# Mutating a minibinder against bleomycin resistance protein

The target is the bacterial bleomycin resistance protein.

Target sequence: MVKFLGAVPVLTAVDVPANVSFWVDTLGFEKDFGDRDFAGVRRGDIRLHISRTEHQIVADNTSAWIEVTDPDALHEEWARAVSTDYADTSGPAMTPVGESPAGREFAVRDPAGNCVHFTAGE

Starting binder sequence: MIKEISEEEYRKILRANSPLARLAFIPSPDDVDYALSDVKEEFREEIIKEMKDNGFVSAMAAILENGDVLVALFDEDDEPYFYIIRAN

This is the structural model for those sequences.
Amino acid sequence: MVKFLGAVPVLTAVDVPANVSFWVDTLGFEKDFGDRDFAGVRRGDIRLHISRTEHQIVADNTSAWIEVTDPDALHEEWARAVSTDYADTSGPAMTPVGESPAGREFAVRDPAGNCVHFTAGE
Amino acid sequence: MIKEISEEEYRKILRANSPLARLAFIPSPDDVDYALSDVKEEFREEIIKEMKDNGFVSAMAAILENGDVLVALFDEDDEPYFYIIRAN
């Protein structure tokens, strides 16, 4: 029986190394591989790819959903380093934890402009 | 009424609202009605007219929670031009 083991969202960035640095240095991911065009980062069982785009609009319109066991705890961990003022678009930010159709979640906007949701999993 | 805005203003609005926006790619003017069937007909008509009047061949739309429609319209050289339609 074939078992599906997961998915790997692809985020986009005009500046791949800078976006990798945020995911690694600020959000606690580890770099698996990468150069200026394409990179992989991981934390626990979750992997993400970051692909270069020449068009900022692509990154600003890229989003992903990641399931985590405890979004409130994750938000608390990251609140020490990530602004919670999402309306301030001068840098990375995250929303408060709130309710959505998928359950409790919050979103992070990374330096490249990707909007990544962290949603309570089953 | 559709209004042209700067890339900087487009990015500020999109980046502030993206967690709650519905995103749609529109590969031709003929696809506007299908891709944006949940948007007011008058807004879709404004987008189609802008595309036809100025030679835009595709679009990327963000429907914001307040009903505003934020669009990037692309010419034949893939150069984007940015617009907003305010719901009120």
């Amino acid at each position: 029986m074939v078992k599906f083991l997961g998915a790997v969202p692809v985020l986009t960035a005009v500046d791949v190394p800078a976006n990798v640095s945020f995911w690694v240095d600020t959000l606690g991911f580890e770099k698996d591989f990468g150069d200026r065009d394409f990179a992989g980062v991981r934390r626990g069982d979750i992997r993400l790819h970051i692909s270069r785009t020449e068009h900022q609009i692509v990154a600003d319109n890229t989003s992903a959903w990641i399931e985590v066991t405890d979004p409130d705890a994750l938000h608390e961990e990251w609140a020490r380093a990530v602004s919670t003022d999402y309306a301030d678009t001068s840098g990375p930010a995250m929303t408060p934890v709130g309710e959505s159709p998928a359950g409790r979640e919050f979103a992070v906007r990374d330096p490249a402009g990707n909007c990544v949701h962290f949603t309570a999993g089953e | 009424m559709i209004k042209e805005i700067s890339e900087e203003e487009y990015r500020k609005i999109l980046r502030a609202n993206s967690p709650l926006a519905r995103l749609a790619f529109i590969p031709s003017p003929d696809d506007v009605d299908y891709a944006l069937s949940d948007v007011k007909e008058e807004f879709r008509e404004e987008i189609i007219k802008e595309m036809k009047d100025n030679g835009f061949v595709s679009a990327m739309a963000a429907i914001l929670e307040n009903g505003d429609v934020l669009v990037a319209l692309f010419d034949e050289d893939d150069e984007p031009y940015f617009y907003i339609i305010r719901a009120n």

All structures and outcomes here come from computation, and none has been measured.

## 1. Valine in place of Pro19

Swap in valine for the binder's Pro19 and predicted binding weakens. The proline sits in a loop and rests against the target's Tyr86, Thr95, Ala107 and Cys115, whereas the valine mutant cannot be placed reliably on the target. A side chain that branches close to the backbone may fit this spot poorly. The starting design remains the incumbent.

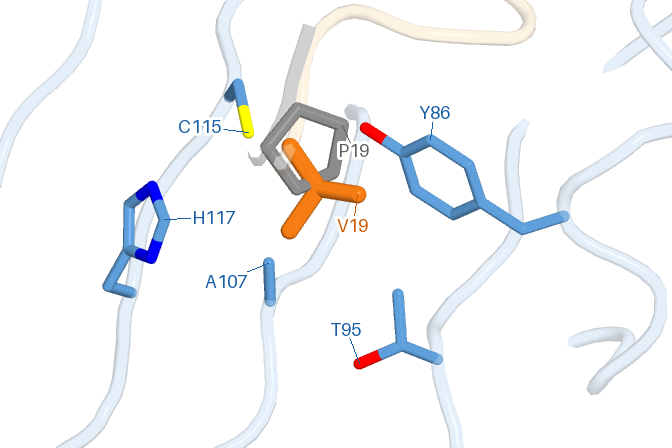
Valine in place of Pro19, with the old side chain gray, the new one orange, and target residues Tyr86, Thr95, Ala107, Cys115 and His117 blue. Throughout, dashed lines are the polar contacts of just the one model drawn; only those that persist from model to model count as bonds in the text.

## 2. Tyrosine in place of Ala72

Tyrosine in place of Ala72 is predicted to disfavor complex formation. The alanine, on the binder's third strand, only grazes the target's Ile57. With tyrosine, no convincing complex emerges, perhaps because there is too little room for a ring. Ala72 stays.

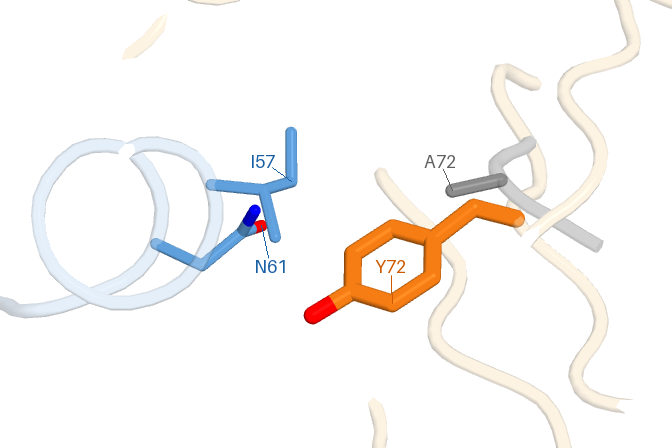
Tyrosine in place of Ala72, with target residues Ile57 and Asn61.

## 3. Threonine, glycine and asparagine in place of Leu14, Arg15 and Pro19

The mutations to Thr14, Gly15 and Asn19 together compromise predicted affinity. In the incumbent's first helix, Leu14 leans on the target's Asp60, while Arg15 forms a salt bridge with that aspartate and touches the target's Thr89 and Arg109. Glycine removes that side chain and tends to destabilize helices. The mutant has no dependable binding mode, but any of the three mutations could be responsible, and none is kept.

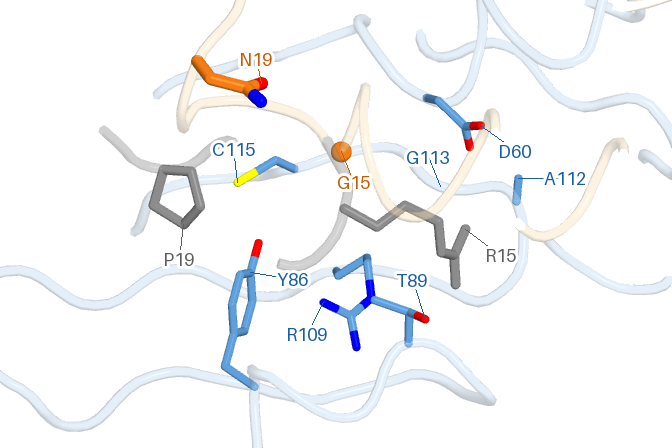
Glycine in place of Arg15 and asparagine in place of Pro19, with target residues including Asp60, Tyr86, Thr89 and Arg109.

## 4. Lysine, histidine and tyrosine in place of Tyr10, Arg11 and Leu14

The mutant with Lys10, His11 and Tyr14 is expected to bind more loosely than the incumbent. The binder's Tyr10 lies against the target's Ile57 and hydrogen-bonds to Asn61, and its Arg11 meets the target's Gln56 and pairs with Asp60. Rewriting this helix face plausibly disrupts both polar links, though the mutant's position is too uncertain to tell. The incumbent stands.

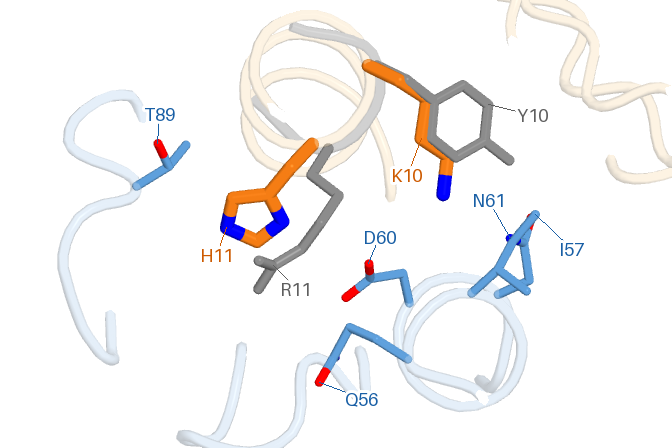
Lysine in place of Tyr10 and histidine in place of Arg11, laid onto the earlier design's pose, with target residues including Gln56, Ile57, Asp60 and Asn61.

## 5. Asparagine in place of Tyr10

Modelled with the target, the mutant with asparagine in place of Tyr10 appears to be a weaker binder, and it finds no well-defined placement. Asparagine can form hydrogen bonds, but it is probably too short to reach the target's Asn61, and it has no ring to cover Ile57. Tyr10 is retained.

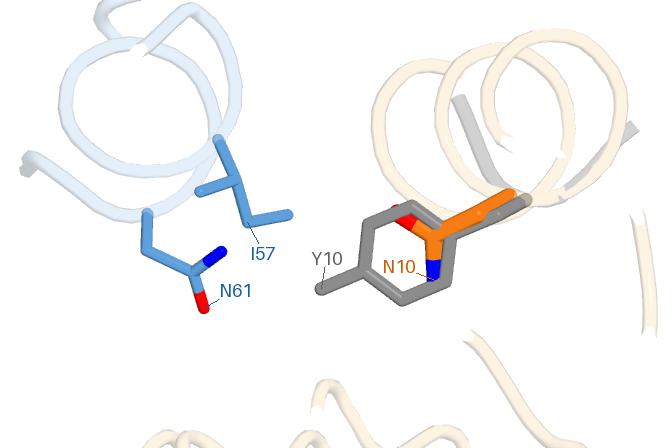
Asparagine in place of Tyr10, with target residues Ile57 and Asn61.

## 6. Leucine, glutamate and methionine in place of Tyr10, Arg15 and Pro19

Swap in Leu10, Glu15 and Met19 and the binder ends up weaker in the prediction. There is no trustworthy complex to inspect, so any explanation is inference. Leucine cannot hydrogen-bond to the target's Asn61, glutamate brings a like charge toward its Asp60, and methionine may crowd its Tyr86. All three are dropped.

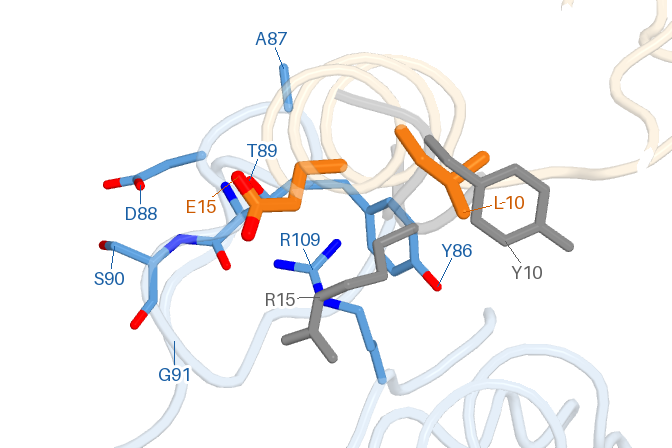
Glutamate in place of Arg15 and leucine in place of Tyr10, laid onto the earlier design's pose, with target residues including Tyr86, Thr89 and Arg109.

## 7. Alanine in place of Pro19

Alanine in place of Pro19 is predicted to favor complex formation strongly. Of the proline's partners on the target, alanine keeps Tyr86 and gives up Thr95, Ala107 and Cys115. The binder's Arg15 also loses its packing against the target's Asp60, though their salt bridge survives.

These losses do not explain the gain. Possibly a small residue without proline's backbone constraint lets the loop settle more comfortably. This mutant becomes the incumbent.

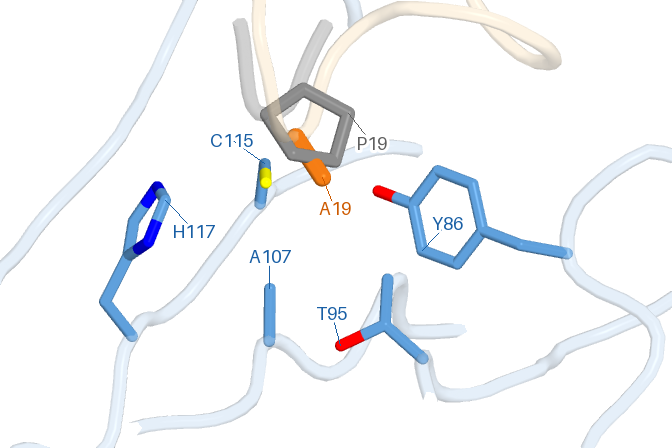
Alanine in place of Pro19, with target residues Tyr86, Thr95, Ala107, Cys115 and His117.

## 8. Lysine, arginine and valine in place of Arg15, Ala19 and Phe74

The mutations to Lys15, Arg19 and Val74 severely compromise predicted affinity and leave the binding mode unresolved. Lysine keeps the charge of Arg15 but may miss its hydrogen bond to the backbone of the target's Thr89. Arginine adds bulk beside the target's Tyr86, and valine removes a ring that touches the target's Ile57. Their effects cannot be separated, and the incumbent holds.

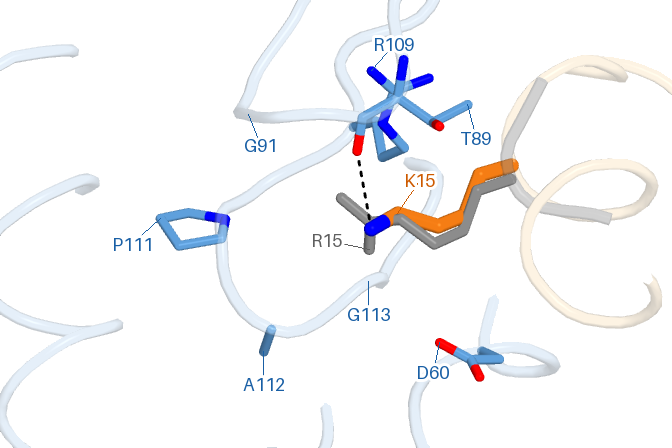
Lysine in place of Arg15, with target residues including Asp60, Thr89 and Arg109.

## 9. Arginine in place of Ser18

With arginine in place of Ser18, the binder is expected to bind more tightly than the incumbent. The loop serine hydrogen-bonds to the target's Tyr86 and touches Cys115. Arginine keeps the Cys115 contact, lies along the target's Asn61, and hydrogen-bonds to Ser63 and the backbone of Asp60 and Thr62. The backbone of the binder's Ala19 now bonds to Tyr86. Arginine's reach and multiple donors probably account for the gain, and Arg18 is carried forward with Ala19.

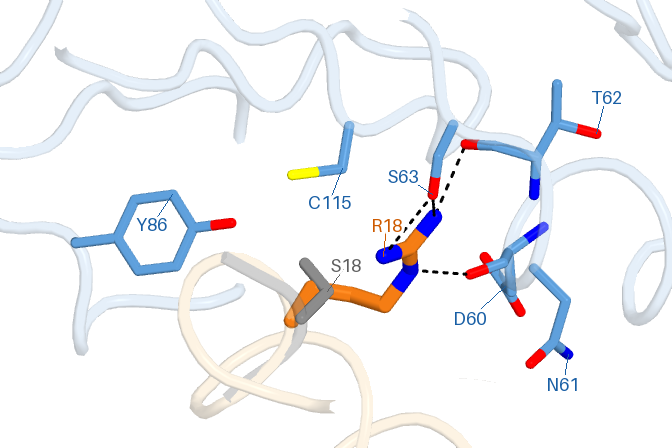
Arginine in place of Ser18, with target residues Asp60, Asn61, Thr62, Ser63, Tyr86 and Cys115.

## 10. Tyrosine in place of Leu23

In the modelled complex, the mutant with tyrosine in place of Leu23 looks a much weaker binder. The leucine, on the first strand, sits against the target's Asn61, while tyrosine only skims Asn61 and Ser63. Elsewhere the binder's Arg18 and Met60 gain contacts, but its Arg11 loses packing against the target's Asp60. This suggests that the ring shifts the interface without seating itself. Leu23 stays.

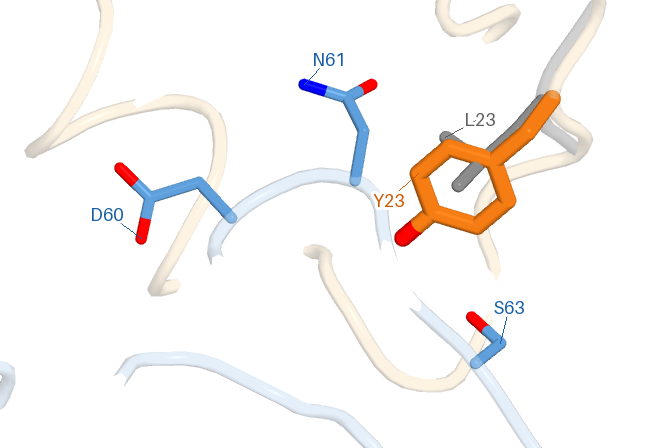
Tyrosine in place of Leu23, with target residues Asp60, Asn61 and Ser63.

## 11. Lysine in place of Ala72

Swap in lysine for Ala72 and predicted binding becomes far weaker, with no reliable docking. A long, charged side chain seems a poor neighbor for the target's hydrophobic Ile57. Since tyrosine also does badly here, limited space is the simplest shared explanation. The incumbent keeps its alanine.

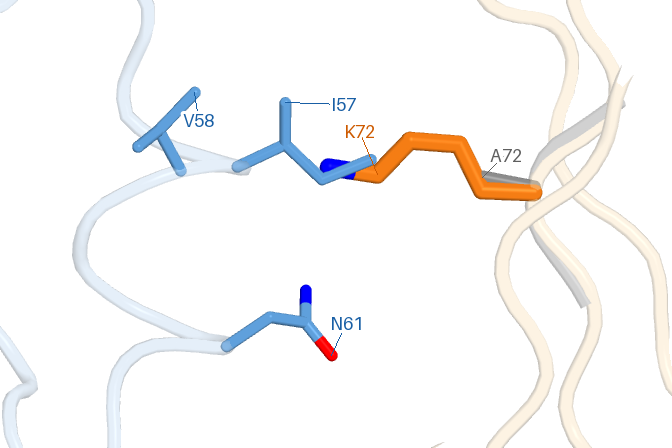
Lysine in place of Ala72, laid onto the earlier design's pose, with target residues Ile57, Val58 and Asn61.

## 12. Phenylalanine in place of Tyr10

Phenylalanine in place of Tyr10 is predicted to disfavor complex formation strongly. The ring that meets the target's Ile57 remains and only the hydroxyl goes, yet the binder no longer adopts a clear position. That points to the hydrogen bond with the target's Asn61 as an important anchor. Tyr10 is kept.

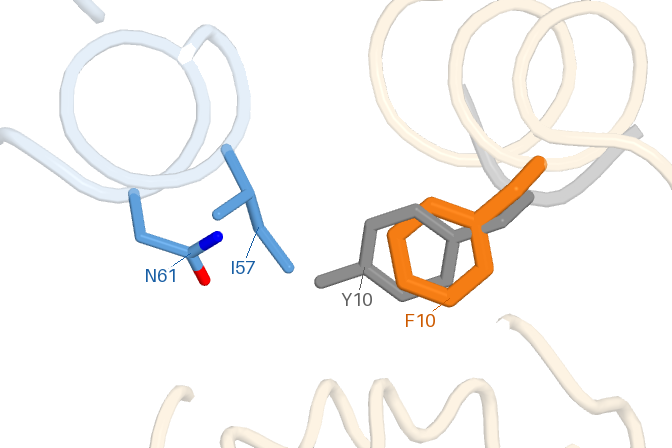
Phenylalanine in place of Tyr10, with target residues Ile57 and Asn61.

## 13. Tyrosine in place of Arg15

Tyrosine in place of Arg15 leaves predicted affinity about where it is. It preserves the contacts with the target's Thr89 and Arg109, including the bond from its own backbone to Arg109. It also hydrogen-bonds to the target's Asp60, touches Gly113 and removes a positive charge from beside Arg109.

On the other hand, the hydrogen bond to the Thr89 backbone goes, and the binder's Tyr10 loses its packing with the target's Ile57. Gains and losses seem to cancel, and the incumbent retains Arg15.

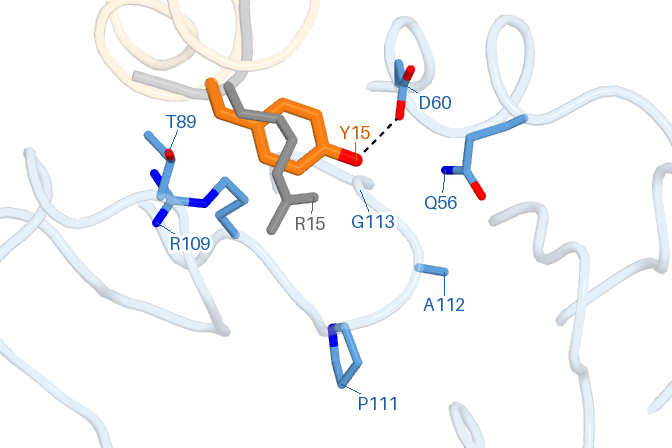
Tyrosine in place of Arg15, with target residues including Asp60, Thr89, Arg109 and Gly113.

## 14. Lysine, glutamine and proline in place of Ala16, Arg18 and Ala19

The mutant with Lys16, Gln18 and Pro19 is expected to bind far more loosely than the incumbent. Lysine reaches the target's Ala87, which Ala16 only brushes, and the binder's Arg15 gains a salt bridge to the target's Asp60. Glutamine keeps the bond to the Asp60 backbone but loses those to Thr62 and Ser63. Proline recovers its broader packing but, having no amide hydrogen, cannot donate a backbone bond to the target's Tyr86.

The lost hydrogen bonds and the returning proline are plausible causes, though this mutant isolates neither. None of the mutations is kept.

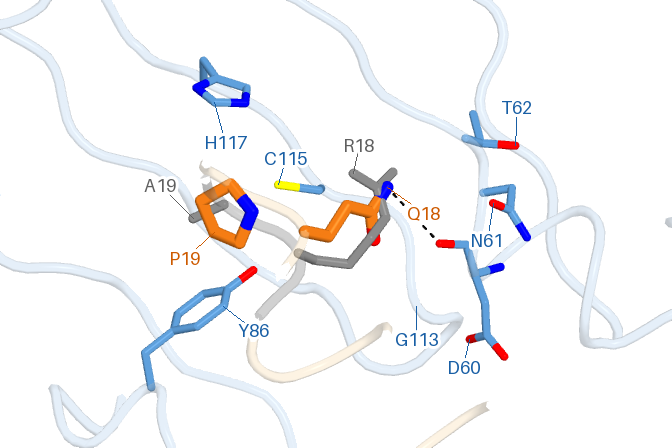
Glutamine in place of Arg18 and proline in place of Ala19, with target residues including Asp60, Thr62, Tyr86 and Cys115.

## 15. Asparagine in place of Ala19

Modelled on the target, the mutant with asparagine in place of Ala19 seems a much weaker binder. Asparagine touches the target's Thr95 as well as Tyr86, but the backbone hydrogen bond to Tyr86 disappears, and the binder's Arg11 loses packing against the target's Asp60. As with valine, the extra bulk may displace the loop. Ala19 stays.

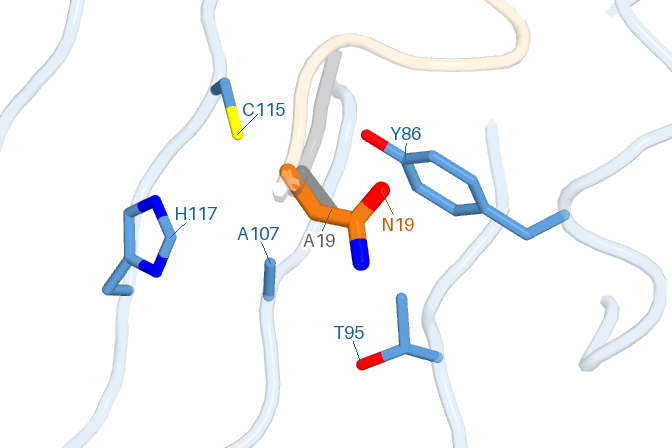
Asparagine in place of Ala19, with target residues Tyr86, Thr95, Ala107, Cys115 and His117.

## 16. Serine, phenylalanine and isoleucine in place of Arg18, Met60 and Phe74

Swap in Ser18, Phe60 and Ile74 and the binder ends up far stronger in the prediction. On the binder's second strand, Met60 contacts only the target's Asn61, whereas phenylalanine covers Ile57 and Val58 too. Ile74 makes only glancing contact with Ile57, less than the ring it replaces. Serine trades the arginine's network for a hydrogen bond to the target's Tyr86. The binder's Ala19 loses its backbone bond to Tyr86, and its Arg11 loses packing with the target's Asp60.

This design differs from mutant 7 only at positions 60 and 74, so that pair appears to supply the gain. Better hydrophobic coverage by Phe60 is a reasonable explanation, but Ile74 may help by making room. All three mutations enter the incumbent.

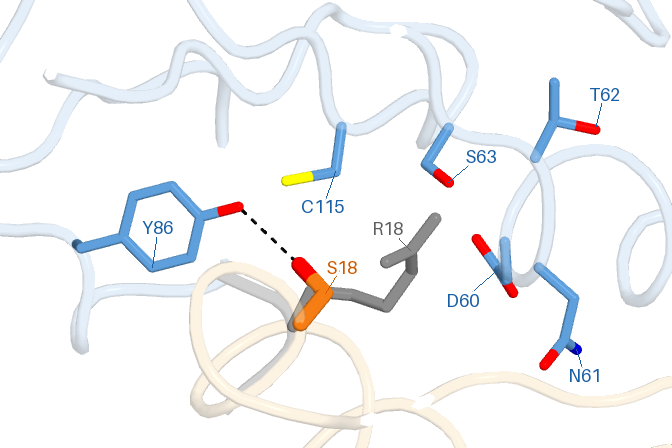
Serine in place of Arg18, with target residues Asp60, Asn61, Thr62, Ser63, Tyr86 and Cys115.

## 17. Valine in place of Tyr10

Valine in place of Tyr10 is predicted to disfavor complex formation heavily, and no credible bound arrangement is found. Valine cannot hydrogen-bond to the target's Asn61, offers less surface to Ile57 and is a poor helix former, any of which could contribute. The incumbent is unchanged.

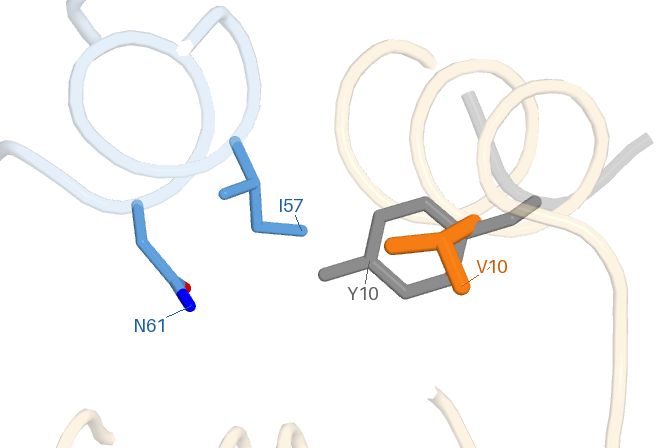
Valine in place of Tyr10, with target residues Ile57 and Asn61.

## What this target wants from a binder

The best design overall is mutant 16, predicted to bind far better than the start. It carries alanine in place of Pro19, phenylalanine in place of Met60 and isoleucine in place of Phe74.

Final binder sequence: MIKEISEEEYRKILRANSALARLAFIPSPDDVDYALSDVKEEFREEIIKEMKDNGFVSAFAAILENGDVLVALIDEDDEPYFYIIRAN

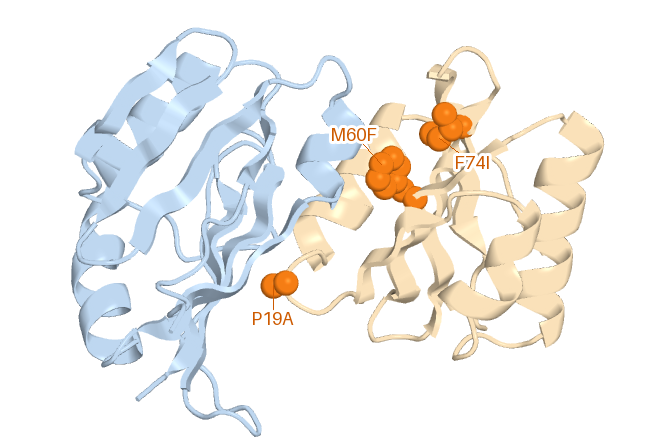
The whole final complex, with the target pale blue, the binder pale orange and the side chains that differ from the start as orange spheres.

The predictions favor a binder that grips the target's helix from Gln56 to Asn61. Binder position 10 wants tyrosine, apparently for its hydroxyl as well as its reach. The binder's Arg11 and Leu14 supply a salt bridge and packing at the target's Asp60, although neither is tested alone. At position 15, arginine and tyrosine serve about equally against the target's Thr89 and Arg109.

On the binder's strands, the predictions favor leucine at 23, alanine at 72, and Phe60 paired with Ile74, with the ring over the target's Ile57, Val58 and Asn61. In the loop facing the target's Tyr86 and Cys115, they favor alanine at 19 and a hydrogen-bonding residue at 18. Arginine beats serine there in the direct comparison, but it is untested alongside Phe60 and Ile74.

The predictions argue against removing the hydroxyl of Tyr10, putting anything larger than alanine at 19 or 72, or placing tyrosine at 23. Touching more of the target is not enough: at position 19, proline and asparagine both reach more of it than alanine does, and both are predicted to bind much more weakly.